Scientist: The target is 2216_t:CDS:1 from Paraglomus: MTSFSKEEDERIIELVKKYKHDYKKIAAVMRNSRNAKQLRERYTNHLADGIKLGEFTPEEEKTFWKLFHLHNSARSRWKLIADEMEGRTALQVRNYYYNYQRKSARRIKKQMGLATILN

The starting antibody Fv, numbered sequentially along each chain, is: VH: EVQLVESGGGLVQPGGSLRLSCAASGFSVSLYIIHWVRQAPGKGLEWVGALFAVLPPKYNSNLKSRFTISRDTSKNTVYLQMNSLRAEDTAVYYCARLPLRMSDSDREYWGQGTLVTVSS VL: DIQMTQSPSSLSASVGDRVTITCRASESVSYYLSWYQQKPGKAPKLLIYNAYSLQSGVPSRFSGSGSGTDFTLTISSLQPEDFATYYCKQDYSYPLTFGQGTKVEIK

Colleague: All structures and effects here are computed predictions, with no binding measurements behind them.

Scientist: Is VH F52Y, L100G and M102L with VL Y94R expected to enhance or reduce affinity?

Colleague: Expected to enhance it. In CDR-H3, VH L102 settles against target I51, G87 and R88, where methionine had no stable contact. VH G100 replaces packing on target D83 with a backbone hydrogen bond. VH Y52 still rests on target E84, and VL R94 holds nothing steadily. The leucine's nonpolar contact plausibly helps, though no substitution is isolated. This mutant becomes the template.

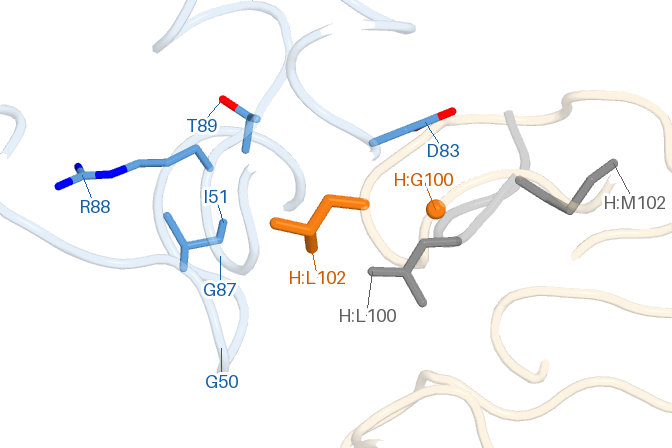
VH M102L and L100G near target I51, D83, G87 and R88, with old side chains gray, new ones orange and target residues blue. In every panel, a dashed line is a polar contact in that particular model; only those that persist from model to model count as bonds in the text.

Scientist: How do VH I33R, Y52V, L55Y and G100L affect binding strength?

Colleague: Predicted strength falls sharply. The template residues all contact D83 or E84 on a target helix, and the mutant cannot be placed reliably, so its new contacts are unknown. The template stays.

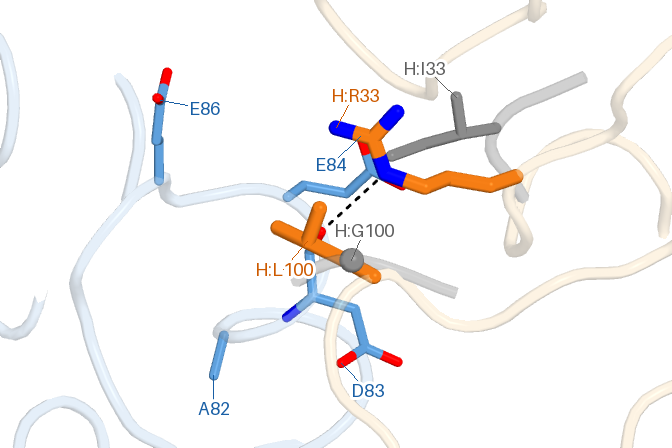
VH I33R and G100L near target D83 and E84.

Scientist: VH Y32M, Y52H, V54L and L55N would impair recognition. True?

Colleague: True, the model has it severely impaired. VH Y32 lay against target L80, V54 against target K66 and L67, and Y52 and L55 against target E84. Again no dependable pose emerges, so I cannot single out a cause.

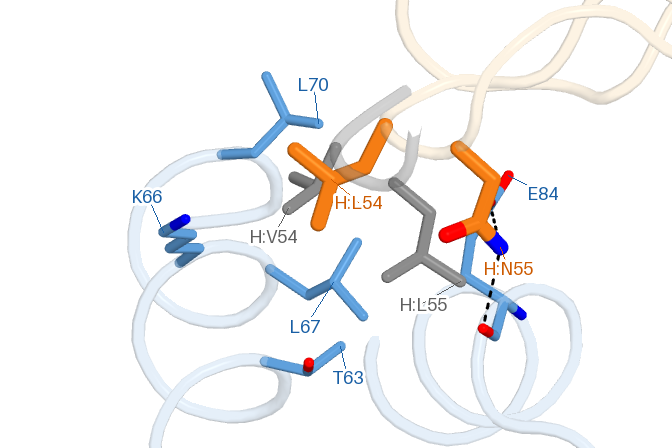
VH V54L and L55N near target K66, L67 and E84.

Scientist: With VH L55D alone, is binding tightened or loosened?

Colleague: Loosened, by the look of the prediction. This CDR-H2 residue keeps its packing and backbone hydrogen bond with target E84, but now puts a negative charge beside that glutamate. Repulsion is the likely cost, and leucine stays.

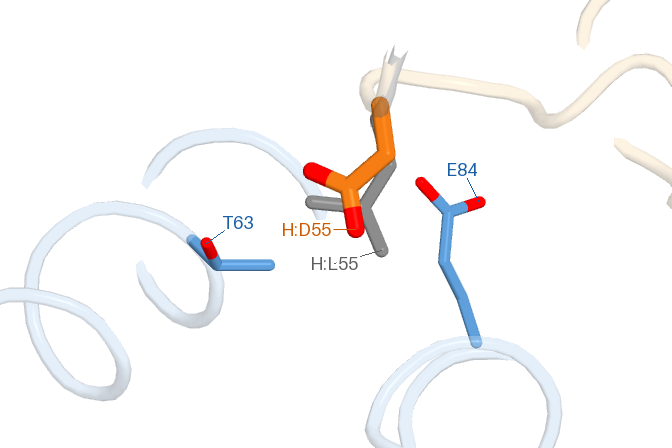
VH L55D near target T63 and E84.

Scientist: Before I order VH D104S with VL Y31H, does the pair hurt binding?

Colleague: No, it is predicted to help. VH D104 only grazed target K79, and serine makes no lasting contact. In CDR-L1, VL Y31 covered target H21, Y43 and A48, whereas histidine sits on target T44. Those contacts don't explain the gain, although shedding an acid near an acidic surface might contribute. Both enter the template.

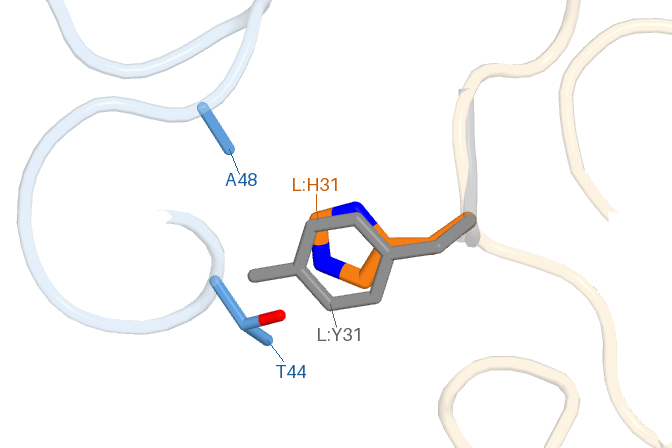
VL Y31H near target T44 and A48.

Scientist: Tell me if VH I33V with Y52S compromises binding.

Colleague: Yes, heavily, in the prediction. Valine keeps target E84 but loses D83, and serine scarcely reaches E84. VH V54 and L55 also lose their backbone hydrogen bonds to that glutamate. Shrinking both side chains probably removes support for CDR-H2's hold on it.

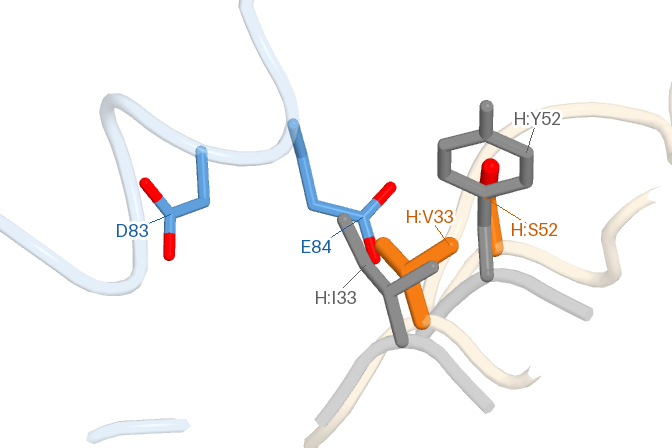
VH I33V and Y52S near target D83 and E84.

Scientist: Should VH G100L with VL S30H, N50S and Y52E raise or lower affinity?

Colleague: It is expected to lower it. VH L100 presses on target D83, while VH S103 loses its hydrogen bond there and VH L102 leaves target G87. VL E52 gives up tyrosine's packing on target R40, and neither VL H30 nor S50 engages. Leucine may crowd CDR-H3, but the lost aromatic contact could matter too.

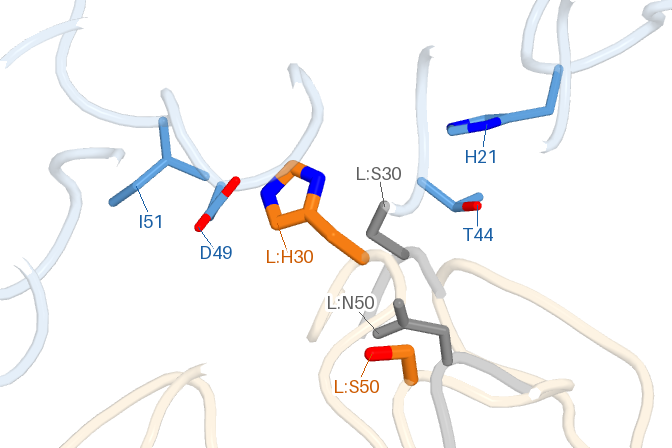
VL S30H and N50S near target H21, T44, D49 and I51.

Scientist: What do VH L31R, A53R and D106E with VL Y52F do to binding strength?

Colleague: Computed strength drops steeply. VH R31 trades leucine's packing on target L70 for a hydrogen bond to its backbone, and VH R53 adds packing on target L70 and E84. VH E106 keeps the salt bridge to target K79, and VL F52 adds target T44 to R40. The contacts hardly explain such a loss, though two arginines beside a hydrophobic residue may be costly to bury.

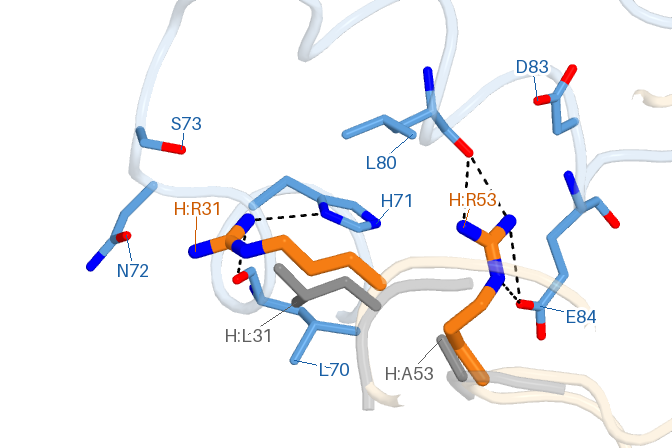
VH A53R and L31R near target L70, H71 and E84.

Scientist: Is it true that VH Y52K would impair recognition?

Colleague: Not true; predicted recognition stays about steady. Lysine lies against target E84 as tyrosine did, without forming a salt bridge, while VH K58 loses its bridge to target E86. An aromatic ring seems dispensable here if the side chain has enough reach. The template keeps tyrosine.

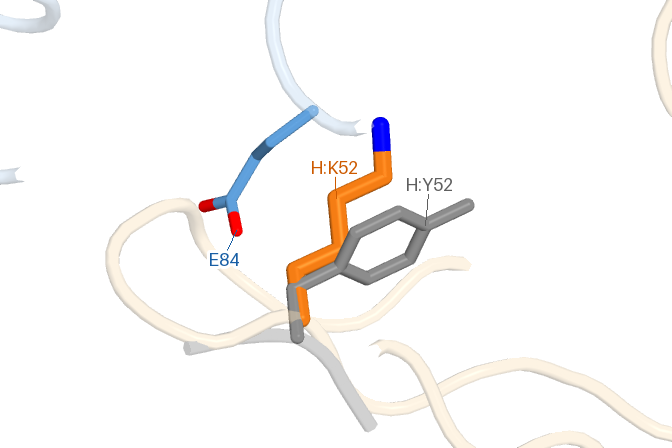
VH Y52K beside target E84.

Scientist: Do VH S30E, A53V and D106Y with VL Y92L tighten or loosen binding?

Colleague: Seemingly neither, as modelled. VH V53 keeps the backbone bond to target E84 and adds packing there and on target L67. VH Y106 loses the salt bridge to target K79, but also aspartate's unfavorable closeness to target D83. VH position 30 and VL position 92 are marginal before and after. Gains and losses may cancel, and nothing carries forward.

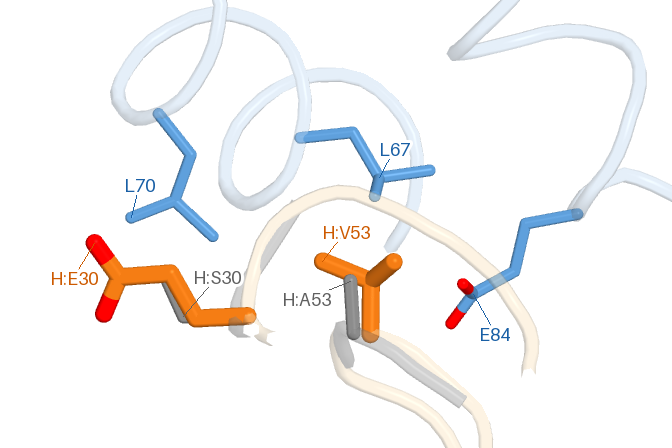
VH A53V and S30E near target L67, L70 and E84.

Scientist: If I order VH V54I, does binding suffer?

Colleague: No, the prediction is essentially neutral. Isoleucine preserves valine's contacts with target K66, L67 and E84 and extends to L70. Either branched hydrophobic residue appears to suit this patch, so valine remains.

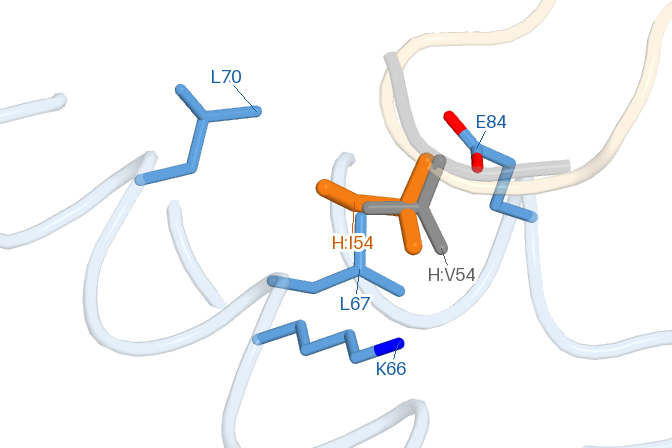
VH V54I near target K66, L67, L70 and E84.

Scientist: Does VH K58Y with S103D compromise binding?

Colleague: Yes, predicted binding is weaker. VH Y58 loses the salt bridge to target E86, although VL R94 picks one up. VH D103 still lies against target K79 but loses serine's hydrogen bond to target D83. That seems reasonable, since a charged aspartate cannot donate one as a hydroxyl can.

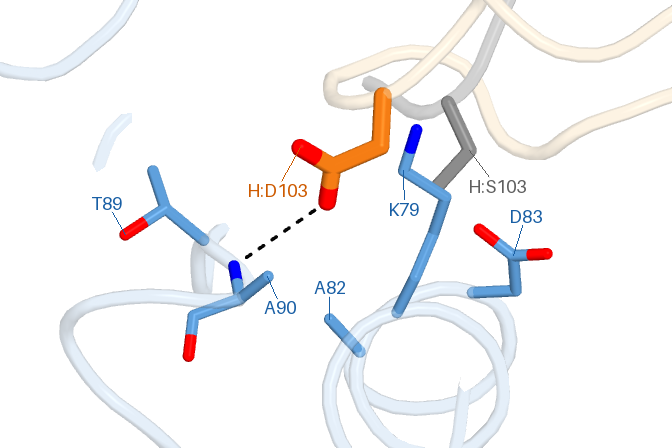
VH S103D near target K79 and D83.

Scientist: Are VH L31P, A53S, L102I and S103K expected to enhance or reduce affinity?

Colleague: Expected to reduce it. VH P31 keeps target H71 but loses L70. VH I102 leaves target I51 and G87, retaining T89 and gaining a backbone bond to K79. VH K103 loses serine's contacts with target K79 and D83. An extra hydrogen bond from VH S53 to target E84 apparently cannot compensate.

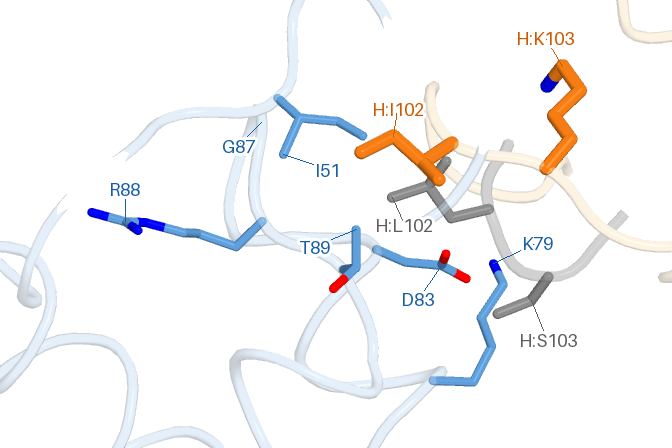
VH L102I and S103K near target I51, K79, D83, G87 and T89.

Scientist: What is the impact of VH L31I, P99Y and R101G with VL Y32T?

Colleague: Modelled binding strength decreases greatly. VH G101 forfeits arginine's salt bridge to target E86 and its hydrogen bond to the G50 backbone. VL T32 loses a hydrogen bond to the target D49 backbone, VH I31 loses target L70, and VH Y99 finds no partner. The shorter side chains probably cannot reach these target loops, but the blame cannot be divided.

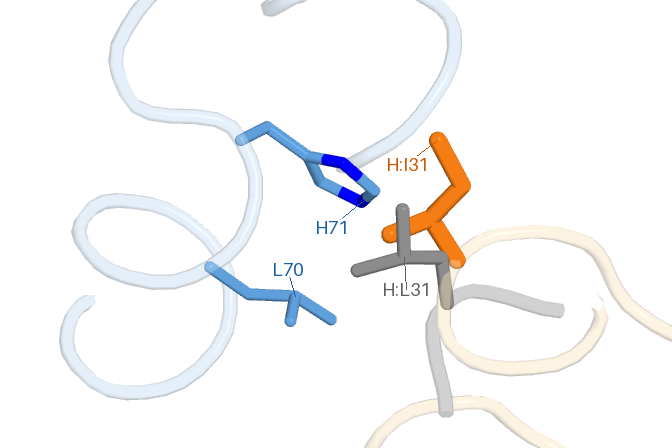
VH L31I near target L70 and H71.

Scientist: VH Y32N and L102F with VL S30G and Y92K would impair recognition. True?

Colleague: True, according to the prediction. VH F102 keeps leucine's contacts and adds target R88, but VH N32 only brushes target L80, where tyrosine packed, and VH D106 loses its bridge to target K79. The VL positions had little contact to lose. Weaker contact with the helix bearing K79 and L80 may be responsible.

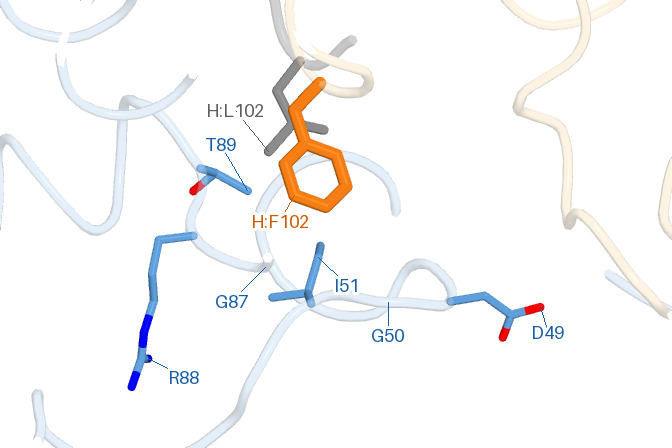
VH L102F near target I51, G87, R88 and T89.

Scientist: With VL H31I, is binding tightened or loosened?

Colleague: Tightened, going by the model. Isoleucine keeps histidine's contact with target T44 and adds A48, whose methyl groups plausibly suit an aliphatic partner. VL S30 takes over from VL Y32 in bonding to the target D49 backbone, and framework VL S67 gains a hydrogen bond to target H21. This becomes the template.

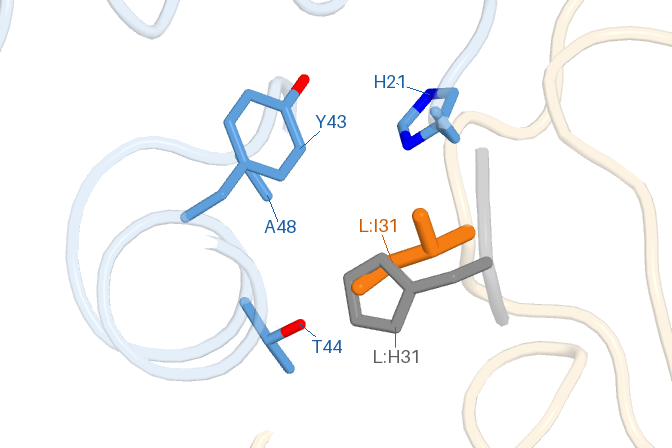
VL H31I near target H21, T44 and A48.

Scientist: Before VH A53G with VL Y32D goes on the order sheet, does it hurt binding?

Colleague: Yes, predicted binding suffers badly, and the antibody adopts a different pose. VH G53 loses the backbone bond to target E84 and merely skims target S104 and I108. VL D32 loses tyrosine's light contact with target A48 through I51. Glycine may make CDR-H2 too flexible, or aspartate may be repelled by target D49.

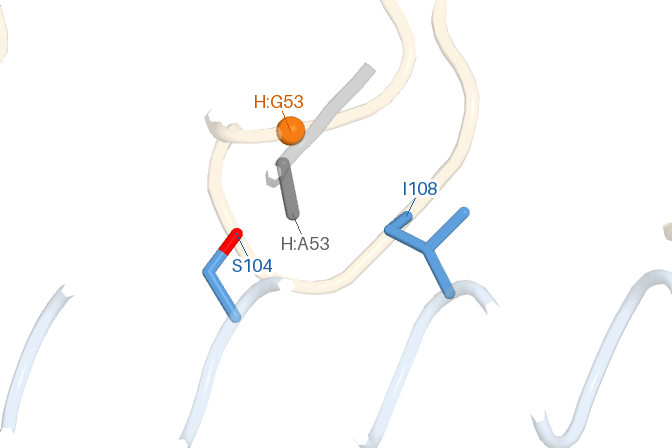
VH A53G near target S104 and I108.

Scientist: Which design comes out best overall?

Colleague: The template carrying VH F52Y, L100G, M102L and D104S with VL Y31I and Y94R. It is predicted to be far better than the start, with moderate confidence in its interface: VH: EVQLVESGGGLVQPGGSLRLSCAASGFSVSLYIIHWVRQAPGKGLEWVGALYAVLPPKYNSNLKSRFTISRDTSKNTVYLQMNSLRAEDTAVYYCARLPGRLSSSDREYWGQGTLVTVSS VL: DIQMTQSPSSLSASVGDRVTITCRASESVSIYLSWYQQKPGKAPKLLIYNAYSLQSGVPSRFSGSGSGTDFTLTISSLQPEDFATYYCKQDYSRPLTFGQGTKVEIK

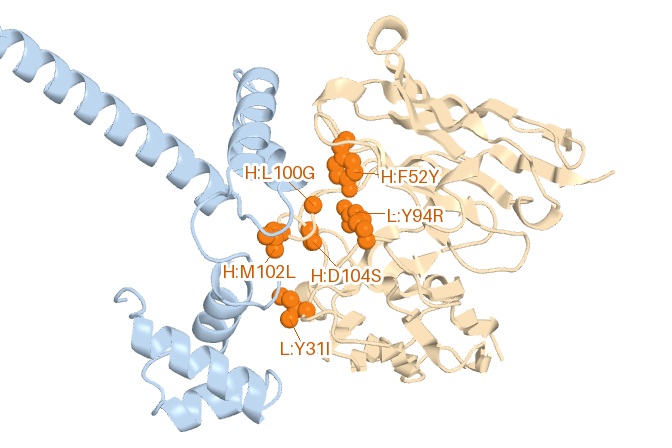
The final complex, with the target pale blue, the binder pale orange and side chains differing from the start as orange spheres.

Scientist: What does this target want from a binder?

Colleague: The predictions favor holding target E84 through the backbone of VH 53 to 55, supported by VH I33 and a long side chain at VH 52. They favor hydrophobic packing from VH L31 on target L70, VH Y32 on L80, and valine or isoleucine at VH 54 on K66 and L67.

In CDR-H3, the preferred set is VH G100 and S103 bonding to target D83, VH R101 pairing with target E86, and VH L102 against target I51 and G87 to T89, though these were only varied in combinations. VH D106 bridges to target K79 but appears replaceable. An aliphatic VL 31 suits target T44 and A48.

The predictions argue against an acid at VH 55, shrinking VH 33 and 52 together, and, less certainly, charges at VH 103 or arginines beside target L70. Extra contacts alone do not guarantee a predicted gain.